# Minibinder mutations against a Ruminococcus rhodanese-like domain-containing protein

Target sequence: MSELEMISAKMLDAYRKRNDTLLIDLRSAEEYFRYHIPGARHIDYEDTEALFGLPKNKEIILYCERGASSMARAKEMAKSGYNVKSMIGGIHAYRADASH

Starting binder sequence: SSEEEYEEMLEYAVDGYYEFLVENDDPGYKVLKEFSIKELEKFKEIIEDMYEFFKDRNEEIAEKAKKIIEKIEKVIEEKQN

Co-folded model of the target and the binder:
């Protein structure tokens, strides 16, 4: 069930449009306000208090610049009982996808 | 969009994973150790697909993907012992 904590950029639009899903941008506030994936909330990667304050009854999708840091944080949160995934390739993958 | 945009997407992903998991050995190793063998095998399959894409298109990126795979395999082996 939680064997793989990753999704592709192509899958993201289906996930982020669901009412039970939170999309979280882990990049800096400056990067987020310059551009972010529609519907994303900003929580800085280092703000673990805010991340671990998120609801456990929602699916949480984390993304970062290129995918690796969100993968690490997603695994950490999953160990604490969160329903969480990271997006492969981060926002660069999202922007490079022709459908976006 | 174009095949060039797809290639760029994969390149950024490989570079990001390489930088985090290989170049920053201590944090990268600790991150991989948190995954089960089954999760690591799935992640390896993802990176192997990227390696196969680049081995005939961009040798530098293919080598980065290969080093990520080697890192994952080392962690799997250590977890099996």
């Amino acid at each position: 069930m939680s064997e793989l904590e990753m999704i592709s950029a192509k899958m993201l639009d289906a996930y982020r449009k669901r009412n039970d899903t939170l999309l979280i941008d882990l990049r800096s506030a400056e990067e987020y306000f310059r551009y972010h994936i529609p519907g994303a909330r900003h929580i800085d990667y280092e703000d673990t208090e805010a991340l671990f304050g998120l609801p456990k009854n929602k699916e949480i999708i984390l993304y970062c610049e290129r995918g690796a840091s969100s993968m690490a944080r997603a695994k950490e949160m999953a160990k604490s009982g969160y329903n969480v995934k990271s997006m492969i390739g981060g926002i660069h993958a999202y922007r490079a996808d022709a459908s976006h | 969009s174009s095949e060039e945009e797809y290639e760029e997407m994969l390149e950024y992903a490989v570079d990001g994973y390489y930088e985090f998991l290989v170049e920053n050995d201590d944090p990268g190793y600790k991150v991989l150790k948190e995954f089960s063998i089954k999760e690591l095998e799935k992640f390896k399959e993802i990176i192997e697909d990227m390696y196969e894409f680049f081995k005939d298109r961009n040798e530098e990126i293919a080598e980065k993907a290969k080093k990520i795979i080697e890192k994952i395999e080392k962690v799997i082996e250590e977890k099996q012992n």

All structures and outcomes here were computed, and none has been tested by experiment.

## p.Glu34Tyr and p.Phe43Ala

Under p.Glu34Tyr and p.Phe43Ala, predicted binding was worse than for the starting binder, which remained the baseline. Binder helix 2 traded an acid for an aromatic ring, while helix 3 lost a ring. Neither binder had a reliable pose on the target, so contacts could not explain the difference.

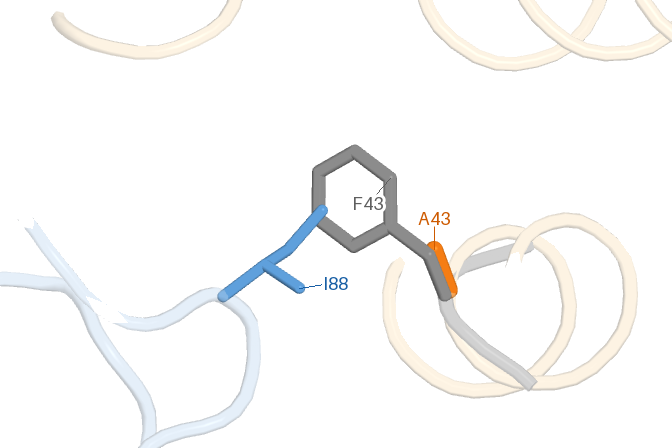
The p.Phe43Ala site near target Ile88, with the old binder overlaid on the new pose, the old side chain gray, the new orange and target residues blue. Here and below, any dashes link polar atoms that lie close in one sampled model; the discussion ignores those that don't recur across predictions.

## p.Tyr17Arg and p.Phe35Trp

The pair p.Tyr17Arg and p.Phe35Trp merited a look because it impaired predicted binding. It put a positive charge on binder helix 1 and enlarged a ring in the loop after helix 2. Docking stayed uncertain, leaving the cause unknown.

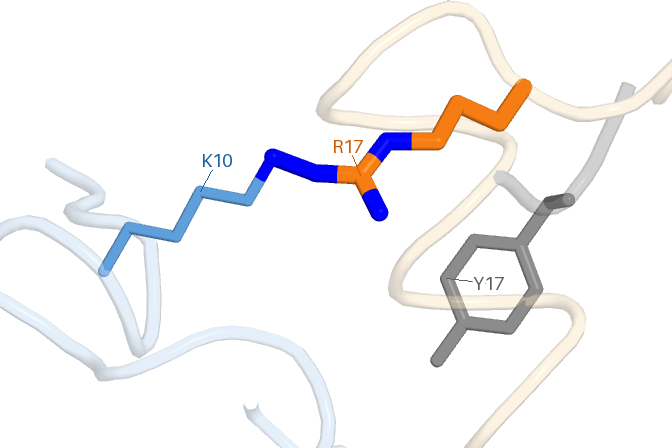
The p.Tyr17Arg site near target Lys10, with the old binder overlaid on the new pose.

## p.Glu34Asn

Variant p.Glu34Asn led to a predicted affinity loss. Asparagine shortened this helix 2 side chain and removed its charge. Either change might have mattered, but there was no dependable pose to judge from.

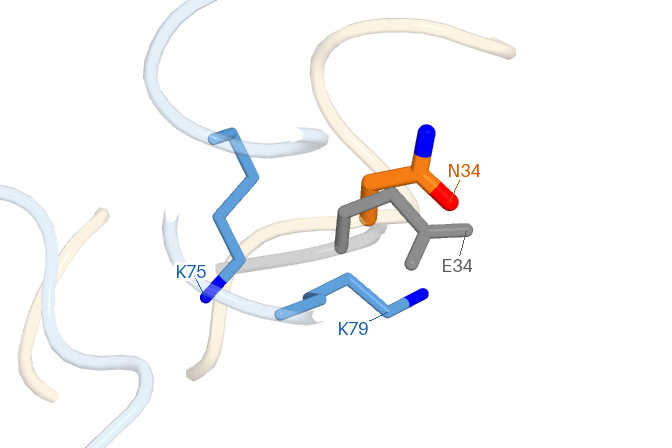
The p.Glu34Asn site with target Lys75 and Lys79.

## p.Glu34Asp and p.Glu39Val

The short version for p.Glu34Asp with p.Glu39Val was likely worse binding. Binder position 34 kept its charge on a shorter side chain, while position 39 in helix 3 became hydrophobic and β-branched, a shape helices tend to disfavor. The binder's placement remained unresolved.

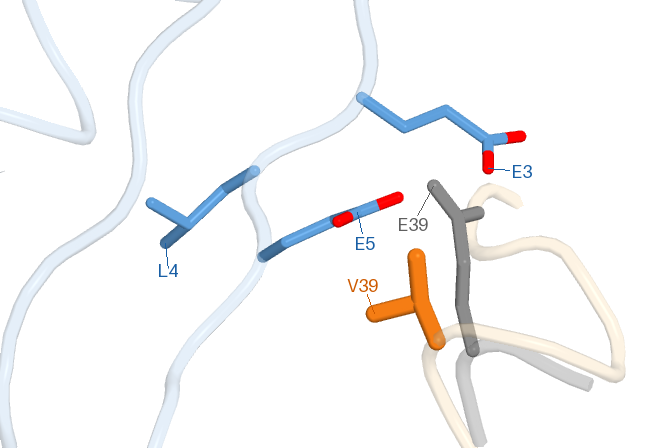
The p.Glu39Val site near target Glu3, Leu4 and Glu5, with the old binder overlaid on the new pose.

## p.Glu34Trp and p.Glu39Leu

With p.Glu34Trp and p.Glu39Leu included, the binder was predicted to underperform the baseline. Replacing both acids with hydrophobic residues produced no trustworthy pose, and the starting sequence was kept.

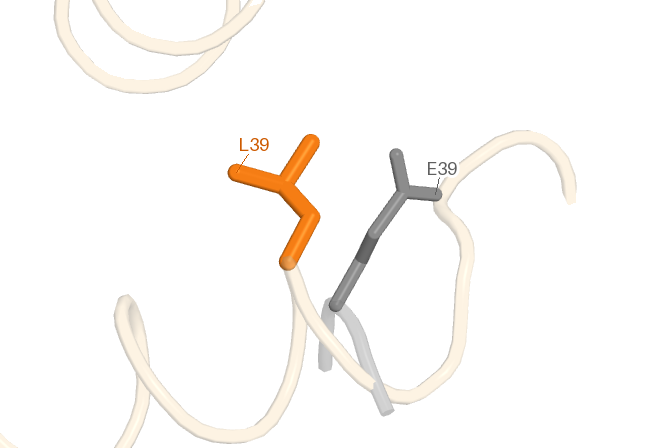
The p.Glu39Leu site, with the old binder overlaid on the new pose and no target residue near enough to draw.

## p.Glu34Asp and p.Ser36Thr

Upon p.Glu34Asp and p.Ser36Thr, the complex was predicted to form more readily, and this design became the baseline. A credible pose emerged, in which binder Asp34 lay against target Lys79 and formed a salt bridge with it. Binder Thr36, in the adjoining loop, only grazed target Lys75.

An acid plausibly suited this lysine-bearing target helix. However, Asp34 had brought no gain alongside Val39, and Thr36 was never tested alone, so neither mutation could take sole credit.

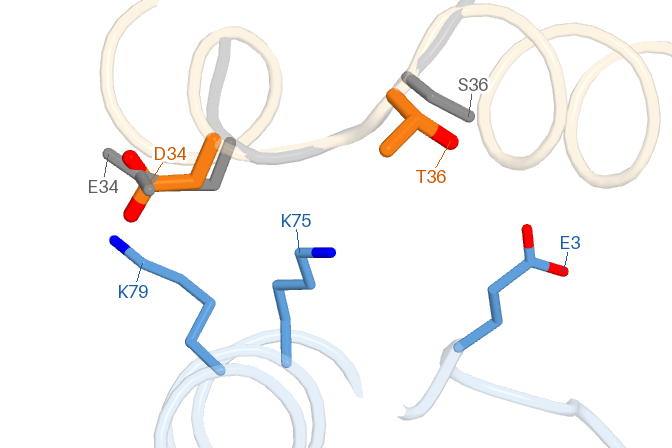
The p.Glu34Asp and p.Ser36Thr sites with target Glu3, Lys75 and Lys79.

## p.Ala13Tyr

Under p.Ala13Tyr, predicted binding was far worse. Binder Ala13, in helix 1, had lightly touched target loop residues Arg66 and Gly89. With tyrosine the pose became unreliable, suggesting that this close approach left too little room for a ring.

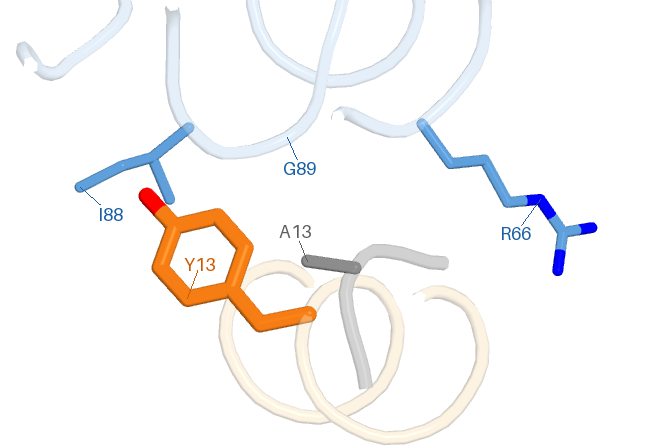
The p.Ala13Tyr site with target Arg66, Ile88 and Gly89.

## p.Phe20Tyr and p.Phe35Leu

The pair p.Phe20Tyr and p.Phe35Leu was notable for severely impairing predicted binding. Binder Phe20, in helix 1, had rested on target Ala68, Ser69 and Ala72, and binder Phe35 on target Leu4, Met71 and Lys75. The variant had no clear pose. Either the added hydroxyl at 20 or the lost ring at 35 could have disturbed this largely nonpolar packing.

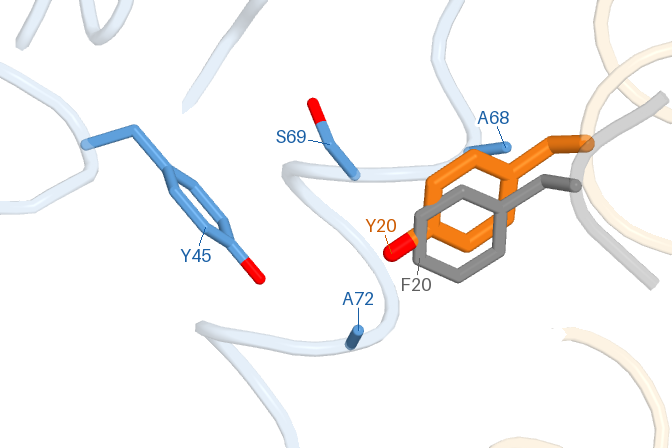
The p.Phe20Tyr site with target Tyr45, Ala68, Ser69 and Ala72.

## p.Glu5Ile and p.Glu39Ala

The variant with p.Glu5Ile and p.Glu39Ala showed a predicted affinity loss. Binder Glu39 had hydrogen-bonded to the backbone of target Leu4 and formed a salt bridge with target Lys75. Alanine could do neither and merely touched target Glu5. In binder helix 1, Ile5 lost the glutamate's faint contact with target Ala96 and Ala98.

The pose shifted, adding contacts with target Ile88, Arg95 and Ala96 but separating binder Asp34 from target Lys79, among other losses. The missing Glu39 anchor seemed the likelier cause, although it was not isolated.

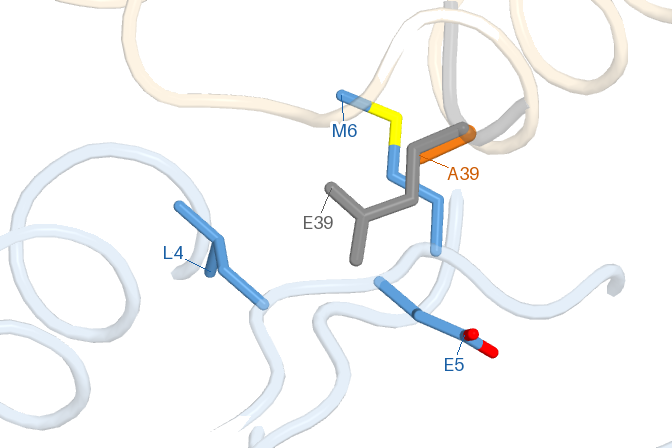
The p.Glu39Ala site near target Leu4, Glu5 and Met6, with the old binder overlaid on the new pose.

## p.Ser2Asp and p.Glu39Asp

In short, p.Ser2Asp with p.Glu39Asp likely meant far worse binding. Binder Ser2, at the start of helix 1, had made no lasting target contact. Asp39 retained the charge but was shorter by a methylene, and the pose was no longer dependable. Reaching both the target's Leu4 backbone and its Lys75 may have required glutamate's length, though Asp2 could also have contributed.

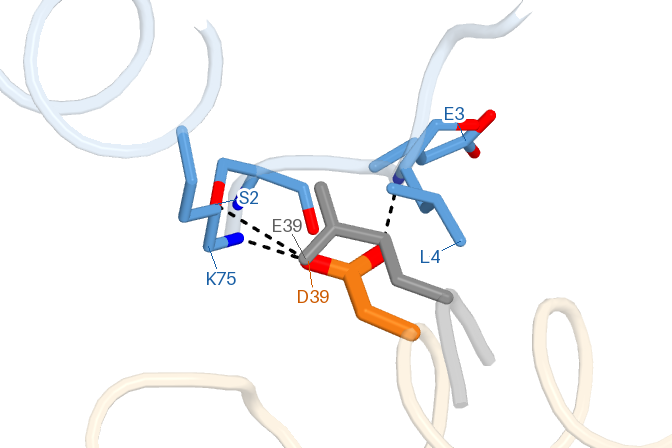
The p.Glu39Asp site with target Ser2, Glu3, Leu4 and Lys75.

## p.Leu21Asp and p.Phe43Met

As long as it carried p.Leu21Asp and p.Phe43Met, the binder was predicted to fall far behind the baseline. Binder Leu21 in helix 1 and Phe43 in helix 3 had both contacted target Met71, with Phe43 also covering target Met6. No convincing pose survived. A charge beside these methionines would be costly to bury, and a flexible chain might cover them less well than a ring.

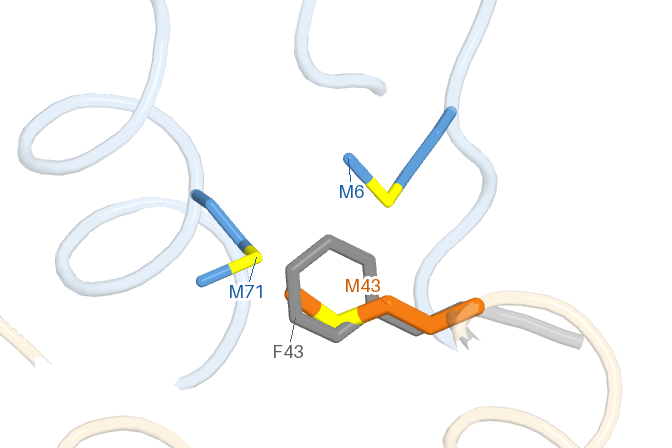
The p.Phe43Met site with target Met6 and Met71, with the variant overlaid on the earlier pose.

## p.Lys38Arg

Upon p.Lys38Arg, the modelled complex formed more readily, and the mutation joined the baseline. Binder Lys38, in helix 3, had already formed a salt bridge with target Glu3. Arginine kept that bridge and also packed against the glutamate. Its broad, flat guanidinium group probably engaged this loop residue more fully than lysine's amine.

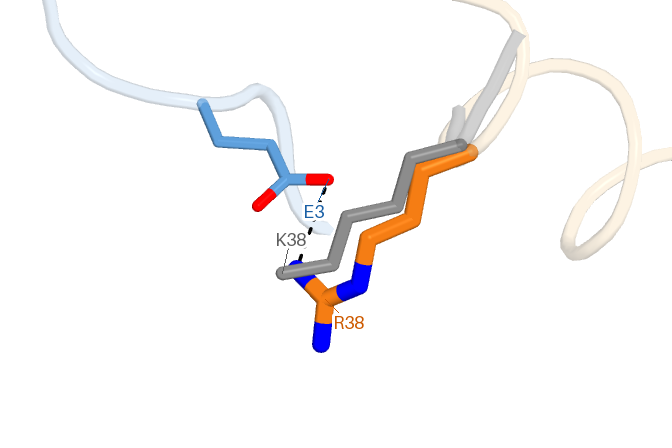
The p.Lys38Arg site with target Glu3.

## p.Asp15Gln and p.Met50Ile

Under p.Asp15Gln and p.Met50Ile, predicted binding was much worse, with no reliable pose. Binder Asp15 in helix 1 had only brushed target Arg66, as had binder Met50 in helix 3 with target Ile88. Lost charge attraction or altered helix packing was possible, but such light contacts did not explain so large a drop.

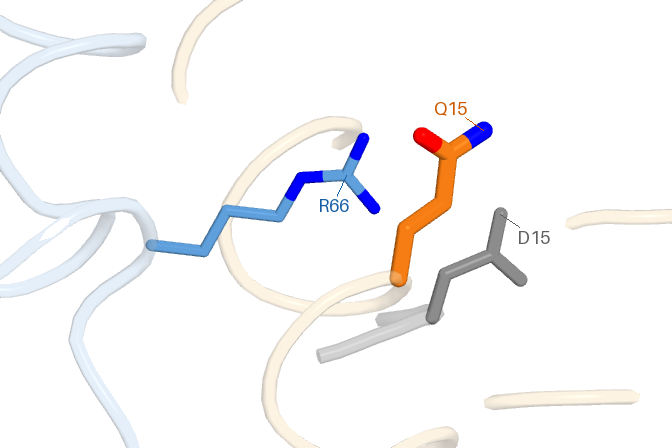
The p.Asp15Gln site with target Arg66.

## p.Ser1Thr and p.Tyr17Leu

The pair p.Ser1Thr and p.Tyr17Leu deserved attention because it sharply weakened predicted binding. Binder Tyr17 had packed across target Met6, Gly67, Ala68 and Met71. Leucine reached neither methionine and only skimmed target Arg66 to Ala68, Ile88 and Gly89. At the binder's N-terminus, Thr1 lost serine's hydrogen bond to the backbone of target Ala96.

Binder Tyr6 gained contacts around target Ala96, but binder Met9 and Phe20 each lost some packing. Leucine was probably too small to replace the ring, although Thr1 may have shared the cost.

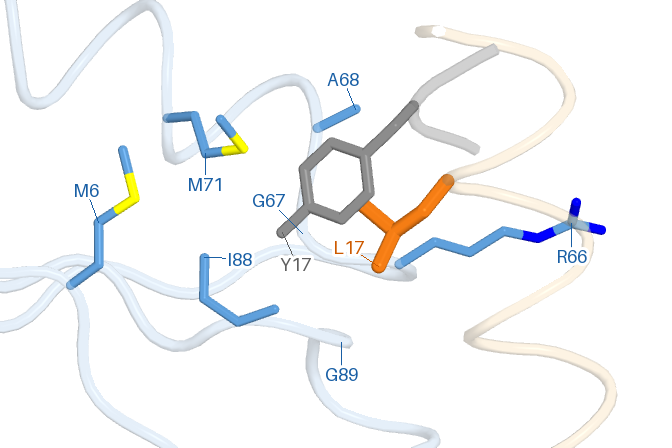
The p.Tyr17Leu site with target Met6, Arg66, Gly67, Ala68, Met71, Ile88 and Gly89.

## p.Leu21Tyr and p.Asp34Val

Combining p.Leu21Tyr and p.Asp34Val gave a large predicted affinity loss and an uncertain pose. Valine could not retain binder Asp34's salt bridge to target Lys79, and tyrosine may have been too bulky where binder Leu21 had met target Met71. The two effects could not be separated.

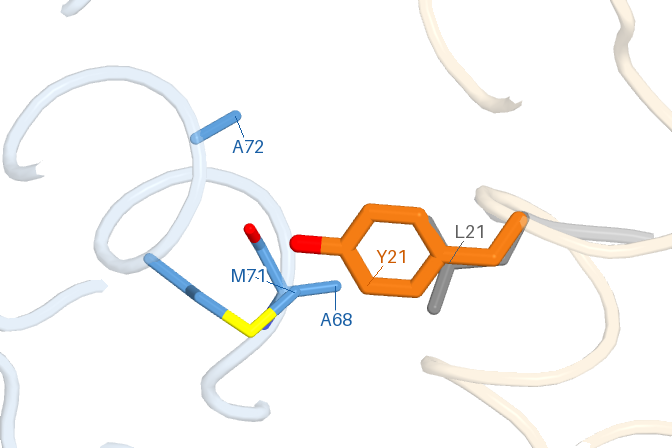
The p.Leu21Tyr site with target Ala68, Met71 and Ala72, with the variant overlaid on the earlier pose.

## p.Ile46Phe and p.Met50Ile

The verdict on p.Ile46Phe with p.Met50Ile was likely far worse binding. Binder Ile46, in helix 3, had fitted against target Met6 and Ile88, where phenylalanine may have crowded the interface. The pose again became unreliable. Because Ile50 had also appeared in an earlier steep loss, it was an equally reasonable suspect.

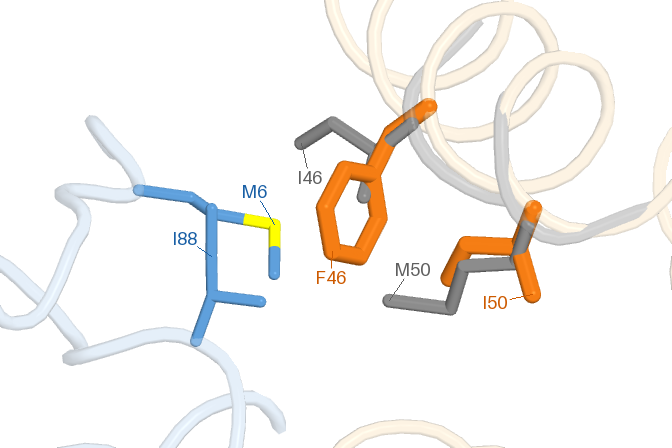
The p.Ile46Phe and p.Met50Ile sites with target Met6 and Ile88, with the variant overlaid on the earlier pose.

## p.Phe20Leu and p.Glu45Lys

With p.Phe20Leu and p.Glu45Lys included, the binder was predicted to outbind the baseline by a wide margin, and both were carried forward. Binder Leu20 kept phenylalanine's contact with target Ala68 but not those with Ser69 and Ala72. Binder position 45, in helix 3, had no steady target contact with either charge.

Elsewhere, binder Met9 gained packing on target His92, while binder Leu21 and Val31 drew away from target Met71 and Ala72, respectively. The smaller leucine may have let helix 1 seat better, though an indirect effect of Lys45 could not be excluded.

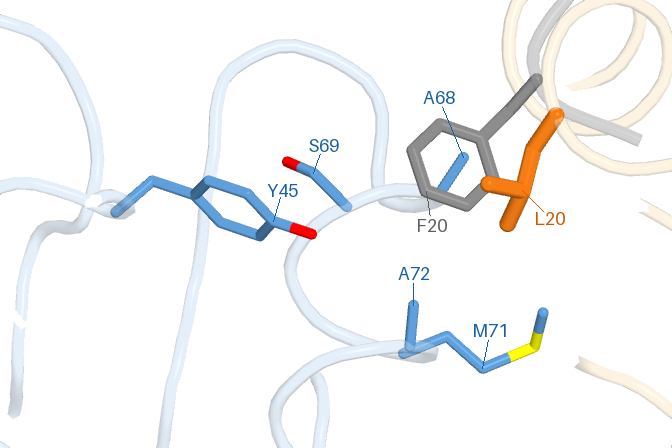
The p.Phe20Leu site with target Tyr45, Ala68, Ser69, Met71 and Ala72.

## p.Glu5Ser and p.Met9Gln

Upon p.Glu5Ser and p.Met9Gln, the complex was predicted to form far less readily. Binder Met9, in helix 1, had spanned target His92, Ala93 and Ala96, whereas glutamine retained only Ala93. Binder Ser5 lost a marginal contact with target Ala96. A polar amide probably suited this alanine-rich helix face poorly, though the mutations were not tested separately.

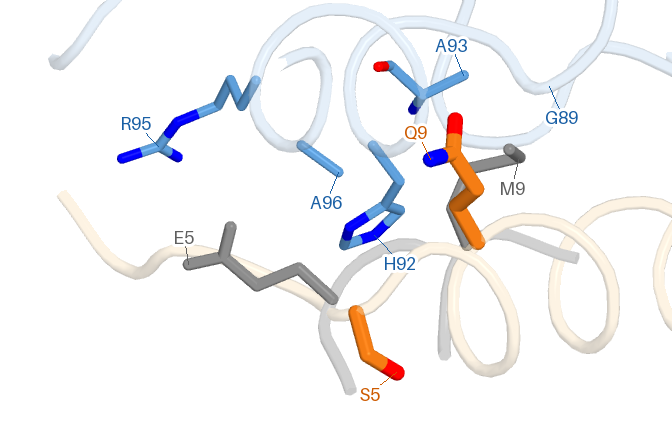
The p.Met9Gln and p.Glu5Ser sites with target Gly89, His92, Ala93, Arg95 and Ala96.

## p.Leu20Tyr

Under p.Leu20Tyr, predicted binding was far worse. Binder Tyr20 kept the contact with target Ala68, added Ser69 and Ala72, and hydrogen-bonded to target Tyr45. Binder Leu21 and Val31 also regained their earlier contacts. However, binder Met9 left target His92, and binder Asp34 lost a backbone hydrogen bond to target Lys75.

This largely reversed the contact changes seen when Leu20 arrived, suggesting that a ring here gained local contacts at the expense of the overall fit.

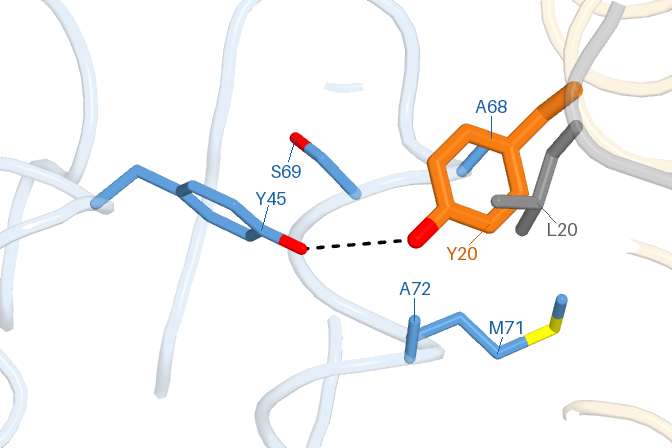
The p.Leu20Tyr site with target Tyr45, Ala68, Ser69, Met71 and Ala72.

## The best design and what the target favored

The best design carried p.Phe20Leu, p.Glu34Asp, p.Ser36Thr, p.Lys38Arg and p.Glu45Lys. It had a confidently modelled interface and far better predicted binding than the starting binder.

Final sequence: SSEEEYEEMLEYAVDGYYELLVENDDPGYKVLKDFTIRELEKFKKIIEDMYEFFKDRNEEIAEKAKKIIEKIEKVIEEKQN

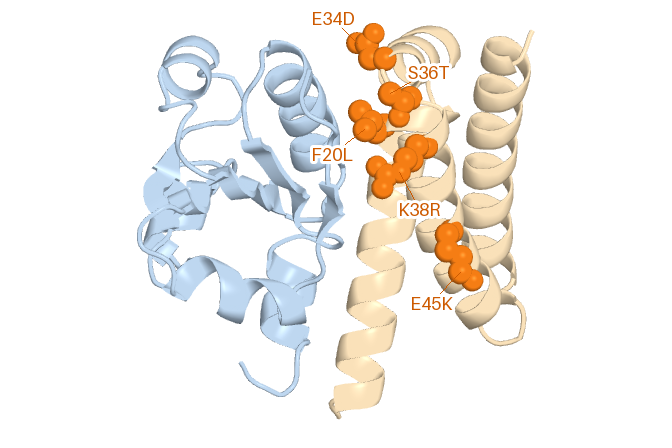
The final complex, with the target pale blue, the binder pale orange and side chains that differ from the start as orange spheres.

The predictions favored a hydrophobic center, with aromatic rings at binder Tyr17, Phe35 and Phe43 around target Met71 and aliphatic Ile46 against target Met6 and Ile88. Along binder helix 1, they favored nonpolar Met9 on target His92, Ala93 and Ala96, a small residue at 13, and leucine rather than a ring at 20, beside target Ala68.

Around that center they favored matched charges: binder Asp34 with target Lys79, Arg38 with target Glu3, and a full-length Glu39 reaching target Lys75 and the Leu4 backbone. Binder Tyr12 and Glu19 also engaged target Arg66, by packing and a salt bridge respectively, but were never varied.

Single mutations argued most directly against tyrosine at binder positions 13 and 20. Paired mutations argued more tentatively against shrinking the central rings, removing the acid at 34, shortening or neutralizing Glu39, making 9 or 21 polar, and placing isoleucine at 50.